The binder covers a mostly helical face of an aryl-sulfate sulfotransferase from Alphaproteobacteria, where hydrophobic side chains lie among arginines and glutamates. It is a 120-residue nanobody, numbered sequentially along its chain rather than by an antibody scheme. All structures and outcomes here are predicted, and none is measured.

Target sequence: MTLRRHSLTLDGHRTSVAIEDEFWEEIRRIARERGCSVARLVAQVDEARTRDDPPPSLSSALRLFVLAEIKACAAR

Starting nanobody: EVQLVESGGGLVQPGGSLRLSCAASGFDIFVYRMAWFRQAPGKEREFVAESYSGGNINYGASVVGRFTMSRDDSKNTVYLQMNSLRAEDTAVYYCAASFGSLGPDDMDYWGQGTLVTVSS

Backbone model:
């Protein structure tokens, strides 16, 4: 598993996210299923994380988002 | 000022139908897991339905086949279509939202609830 840096534009600003390939591939899959860009999905995760105090980093929020989506059915 | 506001509850006869709505404000539901729970008098809160951000929808065993959950991201709203209603469906129905939480009933926001009464 390899930590890789991914550059995106969020709200007109260039942003970089360092995340493992396995998590990034799940983010791409979710965006595809929702019919949205990866940038849009990441922007919404970025906005949601700021509601926590203190907010997790964007990378951490993305990993937790993916983990929650994968565990959803197993948790019932 | 996050809010979840349920509506559409009321009195209905057994076999009837109701559609509940939950309008969210103060946040965008797009990446949130959205859920419906219910609580009958004297009973613990019960899971009814949930819609995952990735598109999966799960139902509680007592409602599967009768209830349908949906979401409309453009209206920032989720719905619960309840068909073939029974007396045991009588409860206050709550909308809830979660971001990143791993507990199945660990929700960040809760609505105030809407009462559904199924009575002949």
């Amino acid at each position: 598993m390899t930590l890789r840096r991914h550059s995106l534009t969020l709200d007109g600003h260039r942003t970089s996210v360092a995340i493992e390939d396995e998590f990034w591939e799940e983010i791409r899959r979710i965006a595809r299923e929702r019919g949205c860009s990866v940038a849009r999905l990441v922007a919404q995760v970025d906005e949601a994380r700021t509601r926590d105090d203190p907010p997790p980093s964007l990378s951490s929020a993305l990993r937790l988002f993916v983990l929650a989506e994968i565990k959803a059915c197993a948790a019932r | 000022e996050v809010q979840l506001v349920e509506s559409g509850g009321g009195l209905v006869q057994p076999g009837g139908s109701l559609r509940l709505s939950c309008a969210a404000s103060g946040f965008d539901i797009f990446v949130y897991r959205m859920a419906w729970f219910r609580q009958a008098p004297g009973k613990e809160r019960e899971f009814v339905a949930e819609s995952y951000s990735g598109g999966n929808i799960n139902y509680g065993a007592s409602v599967v086949g009768r209830f349908t959950m949906s979401r409309d991201d453009s209206k920032n709203t989720v719905y619960l279509q309840m068909n073939s209603l029974r007396a045991e469906d009588t409860a206050v129905y709550y909308c809830a939202a979660s971001f990143g939480s791993l507990g199945p009933d660990d929700m960040d926001y809760w609505g105030q609830g809407t009462l559904v009464t199924v009575s002949s």

Each trial edits the reference, the best design so far, and is compared with it. Edited residues always belong to the binder.

What happens when leucine 102 is changed to phenylalanine? This CDR3 leucine rests against the target's Leu67 and Ala68. The edit is expected to hurt. The ring also reaches target Leu64 and Lys71, but binder Pro104 and Asp105 lose their bonds to target Arg76, suggesting that the extra bulk displaces the loop.

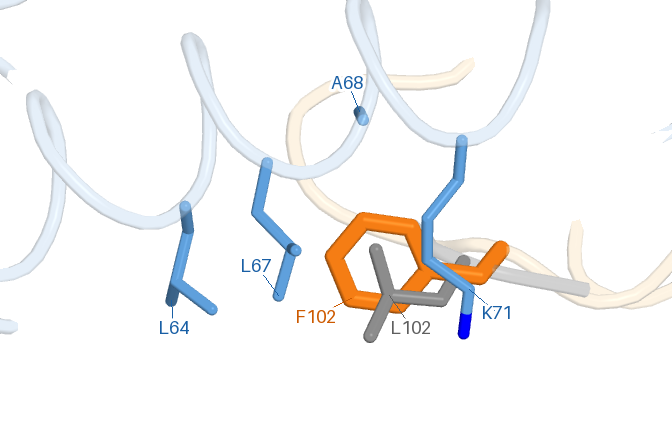
Leucine 102 to phenylalanine near target Leu64, Leu67, Ala68 and Lys71, with the old side chain gray, the new one orange and target residues blue. The close-ups each come from a single predicted structure, whose polar contacts are dashed; the text goes by what most predictions agree on, which may be fewer bonds.

How does tyrosine 109 to proline fare? This CDR3 tyrosine only grazes target Arg51. The design ranks lower. Proline grazes it too, and although hydrogen bonds appear elsewhere, binder Glu50 loses its salt bridge to target Arg76. Proline's constrained backbone may distort the base of the loop.

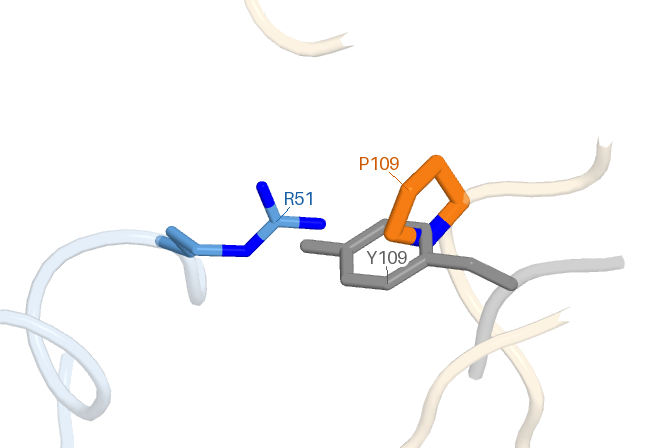
Tyrosine 109 to proline beside target Arg51.

What does glycine 54 to tryptophan do? In CDR2, this glycine hydrogen-bonds through its backbone to target Glu69. Predicted affinity falls. Tryptophan touches target Ile30, Glu33, Arg34, Glu69 and Cys73 but gives up the bond, and a bulky ring may be a poor match for this largely charged patch.

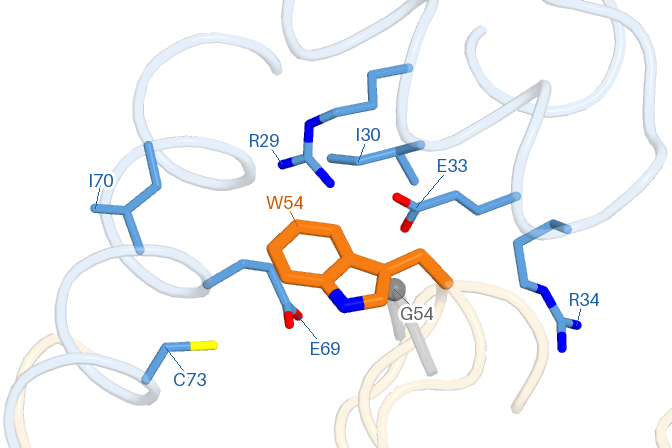
Glycine 54 to tryptophan among target Ile30, Glu33, Arg34, Glu69 and Cys73.

What about proline 104 to methionine with aspartate 105 to glutamate? Both CDR3 residues hold target Arg76, the proline by a backbone hydrogen bond and the aspartate by a salt bridge. The pair is predicted to be harmful. Neither replacement keeps a steady target contact, so preserving the charge is not enough here, perhaps because the loop changes shape.

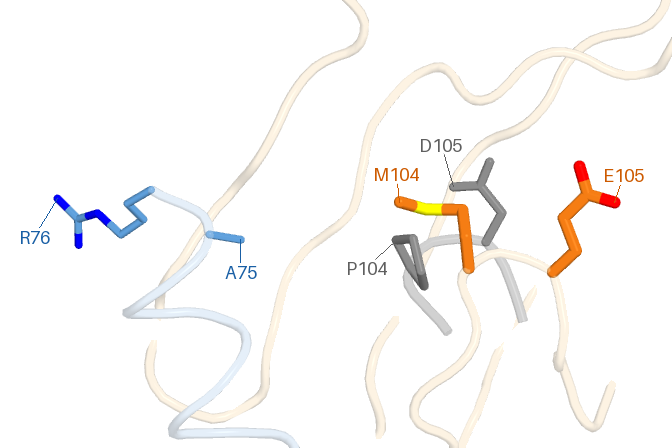
Proline 104 to methionine and aspartate 105 to glutamate near target Ala75 and Arg76.

What follows from glycine 26 to leucine? The backbone of this CDR1 glycine hydrogen-bonds to target Arg51. The edit is predicted to be harmless but brings no gain, so the reference stands. The bond survives, presumably because it needs no particular side chain.

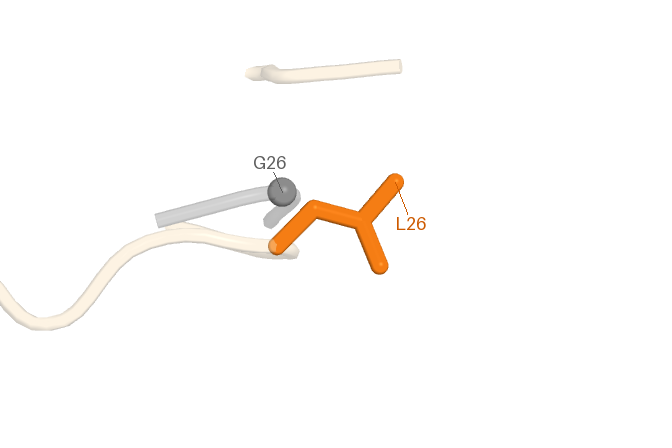
Glycine 26 to leucine, with no target residue close enough to draw.

How does glycine 54 to glutamate compare? Again the starting point is a backbone bond to target Glu69. This edit is expected to help, and it enters the reference. Glutamate makes no steady target contact, but the pose shifts: the backbones of binder Tyr52 and Gly55 bond to target Arg34 and Arg76, respectively, while binder Glu50 loses its salt bridge. The benefit seems indirect, possibly aided by the target's nearby positive charge.

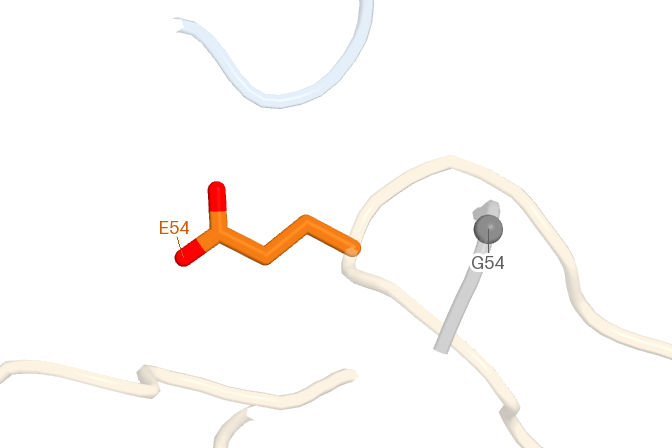
Glycine 54 to glutamate, with the old binder laid onto the new pose and no target residue close enough to draw.

What comes of tyrosine 32 to arginine with tyrosine 109 to phenylalanine? Tyr32 in CDR1 lies against target Ala48, while Tyr109 brushes target Arg51. The combination is predicted to be severely damaging, and no reliable binding arrangement emerges. The new arginine may be repelled by target Arg49 and Arg51, though neither edit is tested alone.

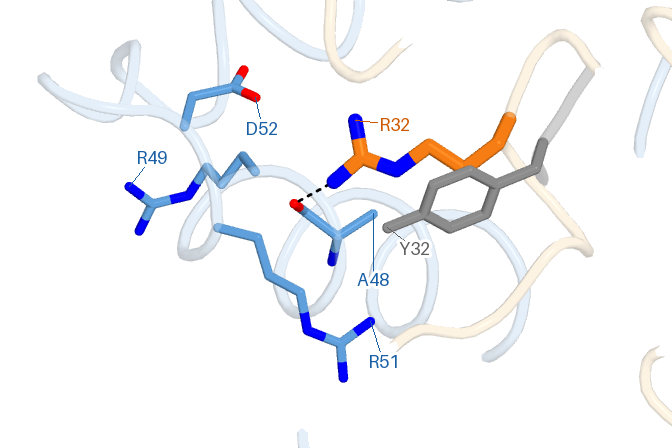
Tyrosine 32 to arginine near target Ala48, Arg49, Arg51 and Asp52.

What if glycine 55 to isoleucine accompanies glycine 100 to leucine? Gly55 in CDR2 makes a backbone bond to target Arg76, and Gly100 in CDR3 scarcely reaches target Leu64. Predicted affinity rises, and both edits are carried forward. Ile55 keeps the bond, while Leu100 settles against target Ala61, Leu64 and Phe65. Covering that hydrophobic patch is a plausible reason, but this trial cannot divide the credit.

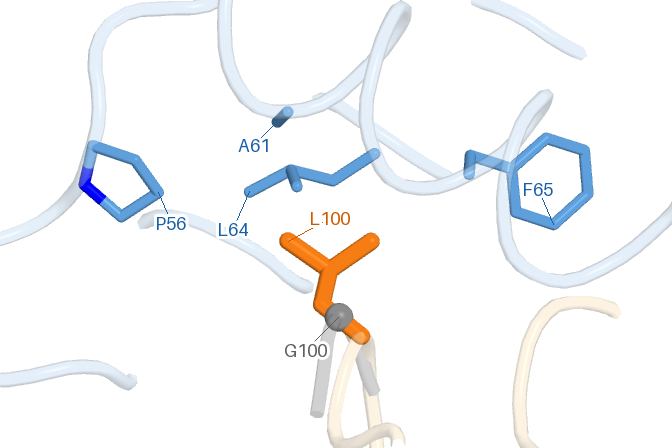
Glycine 100 to leucine near target Pro56, Ala61, Leu64 and Phe65.

How does glycine 26 to phenylalanine turn out? The glycine still offers its backbone to target Arg51. The design ranks about level with the reference, which is kept. As with leucine, the bond persists and the side chain adds no contact, probably because it points away from the target.

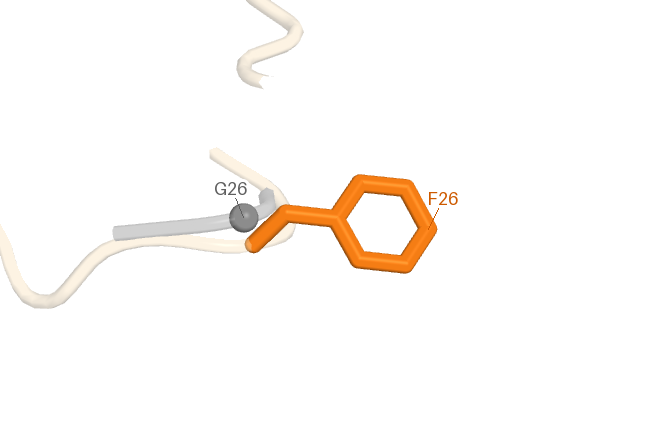
Glycine 26 to phenylalanine, with no target residue close enough to draw.

What is the joint effect of phenylalanine 30 to leucine, tyrosine 52 to phenylalanine and serine 98 to alanine? Phe30 in CDR1 touches target Arg34, Cys36 and Gln44, and Tyr52 in CDR2 touches target Ala72. Both make backbone bonds to Arg34, whereas Ser98 in CDR3 has no steady contact. The set is predicted to be advantageous and joins the reference. Both bonds remain, Leu30 adds target Arg40 and Leu41, and Phe52 adds target Arg34, Phe65, Ala68 and Glu69 to its packing. Ala98 stays out of contact. A smaller side chain and a shed hydroxyl may allow a closer fit, though no edit is isolated.

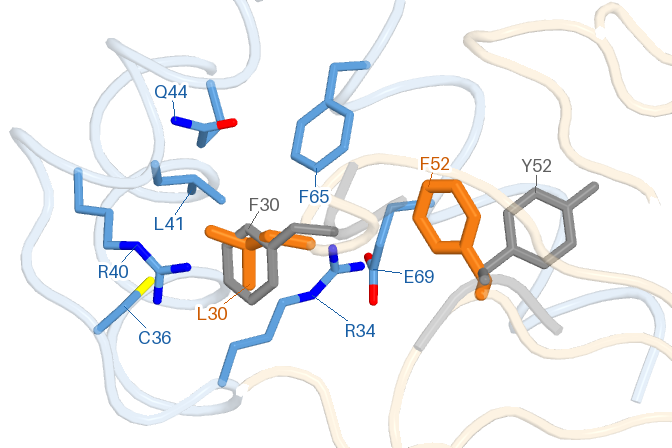
Phenylalanine 30 to leucine and tyrosine 52 to phenylalanine near target Arg34, Cys36, Arg40, Leu41, Gln44, Phe65 and Glu69.

What does valine 31 to asparagine bring? This CDR1 valine nestles among target Gln44, Val45 and Phe65. Predicted affinity falls sharply, and the binder has no dependable placement. Burying a polar amide against these mostly hydrophobic neighbors is probably costly.

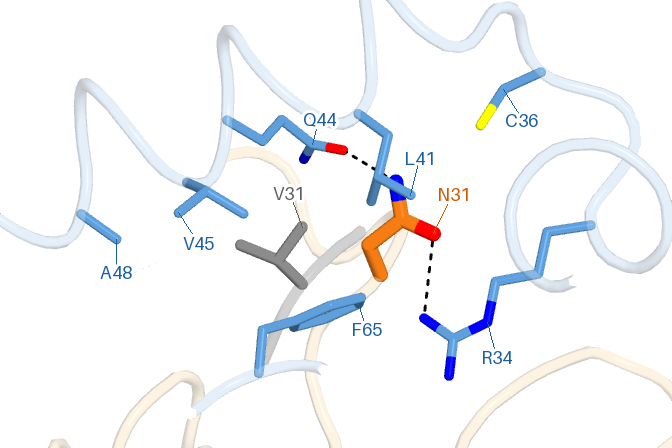
Valine 31 to asparagine near target Leu41, Gln44, Val45 and Phe65.

What about isoleucine 55 to threonine, asparagine 56 to valine and leucine 102 to glycine? Ile55 touches target Glu33 and bonds to Arg76, its neighbor Asn56 meets target Ala72, Cys73 and Arg76, and Leu102 meets target Ala68 and Lys71. The set is predicted to be tolerated, without replacing the reference. Thr55 keeps only the backbone bond, Val56 keeps the same partners, and Gly102 loses contact. Binder Asn58 now reaches Arg76, so either the lost contacts matter little or gains offset them.

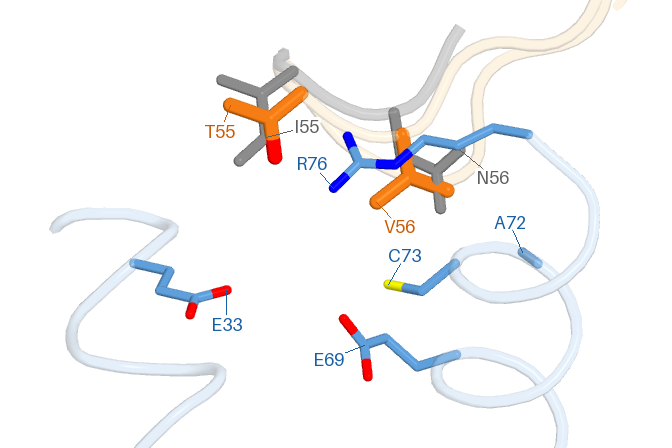
Isoleucine 55 to threonine and asparagine 56 to valine near target Glu33, Ala72, Cys73 and Arg76.

How do phenylalanine 27 to glutamate and leucine 100 to tyrosine fare together? Phe27 in CDR1 skims target Arg51, and Leu100 sits against target Leu64 and Phe65. The design ranks far lower. Glu27 forms a salt bridge with Arg51, and Tyr100 meets target Pro56, Ala61 and Leu64 but leaves Phe65. Binder Gly26 and Ile55 lose their backbone bonds, and binder Tyr32 leaves target Ala48. Either edit could be unseating the binder, and the salt bridge does not compensate.

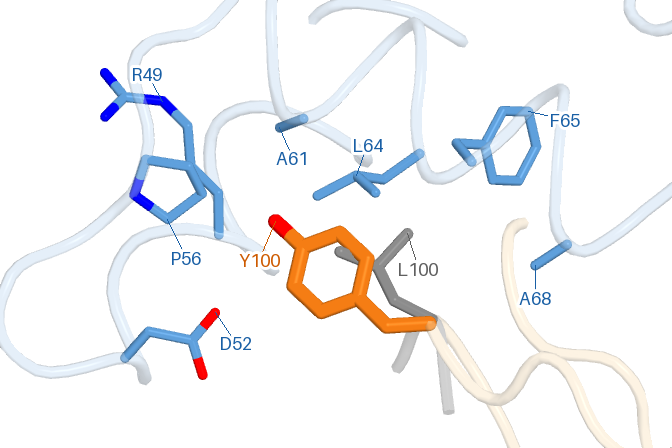
Leucine 100 to tyrosine near target Pro56, Ala61, Leu64 and Phe65.

What does leucine 100 to proline do? The leucine covers target Leu64 and Phe65. The edit is expected to hurt. Proline touches only target Ala68, and is likely too short and rigid to cover the same patch.

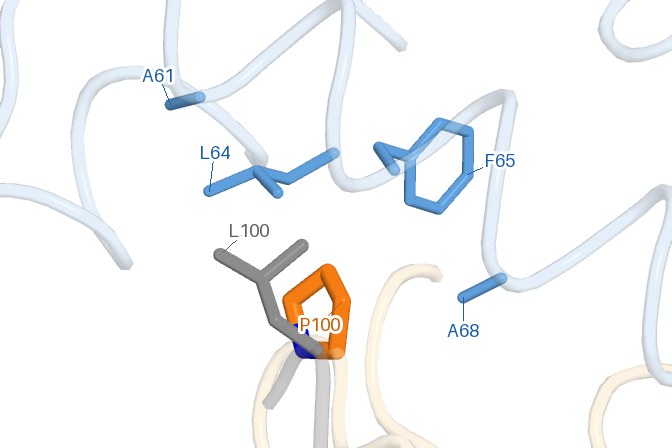
Leucine 100 to proline near target Ala61, Leu64, Phe65 and Ala68.

What happens with isoleucine 57 to threonine? This CDR2 isoleucine lies at the fringe of target Arg76. Predicted affinity is essentially unchanged, and the reference stays. Threonine is equally peripheral, which may explain the result, although binder Ile55 loses its bond to Arg76 and binder Asn56 leaves target Cys73.

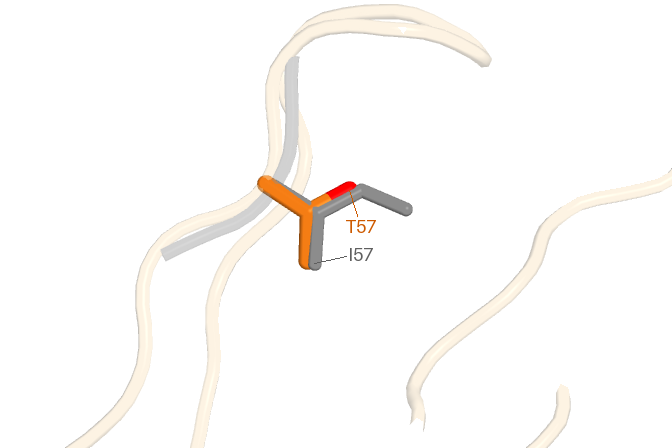
Isoleucine 57 to threonine, with no target residue close enough to draw.

How does leucine 100 to glutamine compare? The leucine's partners are still target Leu64 and Phe65. The edit is predicted to be harmful. Glutamine keeps Leu64 and hydrogen-bonds to the backbone of target Ala61, but loses Phe65, while binder Asn56 leaves target Ala72 and Cys73. A polar bond seems a poor trade for hydrophobic packing here.

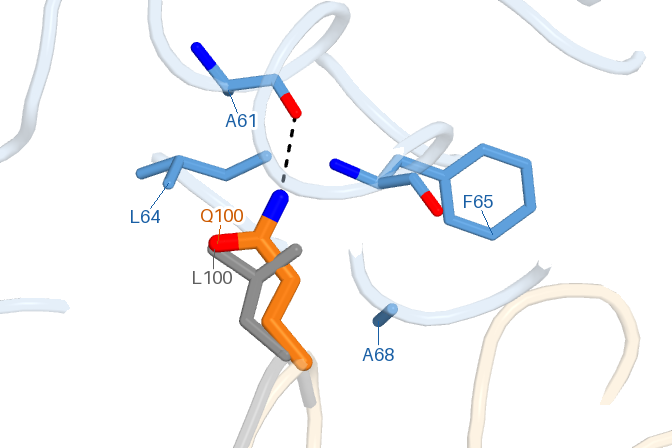
Leucine 100 to glutamine near target Ala61, Leu64, Phe65 and Ala68.

The best design overall comes from the tenth trial and carries Leu30, Phe52, Glu54, Ile55, Ala98 and Leu100. It ranks far higher than the start, with a confidently predicted interface.

Final nanobody: EVQLVESGGGLVQPGGSLRLSCAASGFDILVYRMAWFRQAPGKEREFVAESFSEININYGASVVGRFTMSRDDSKNTVYLQMNSLRAEDTAVYYCAAAFLSLGPDDMDYWGQGTLVTVSS

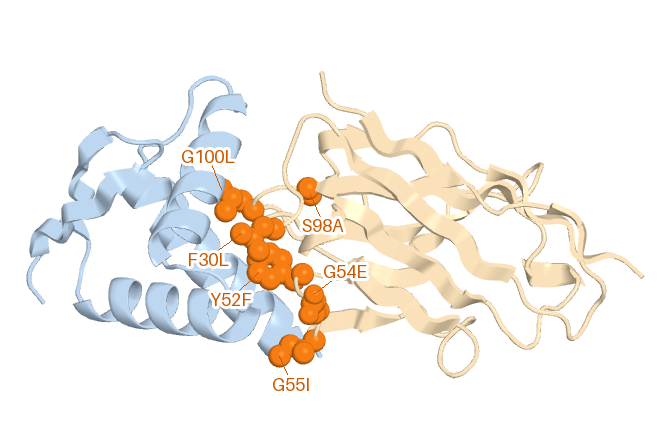
The whole final complex, with the target pale blue, the binder pale orange and side chains that differ from the start as orange spheres.

The predictions favor hydrophobic side chains around target Leu41, Val45, Leu64 and Phe65. The clearest preferences are for binder Val31 and Leu100, both touching Phe65, with Leu30, Phe52 and Phe99 covering the adjoining surface and Tyr32 on target Ala48. Around this core, the binder's backbone bonds to target Arg34, Arg51 and Arg76, and binder Asp28 pairs with target Arg40. Glutamate is favored at binder position 54 despite making no steady contact, while positions 26 and 57 accept the replacements tried.

The predictions argue against asparagine at binder position 31, proline or glutamine at 100, large rings at 54 and 102, and proline at 109. Less certainly, because these edits come in pairs, they discourage arginine at 32, glutamate at 27, tyrosine at 100, phenylalanine at 109 and changes at 104 and 105. Added contacts are not expected to help when they cost the binder its existing fit.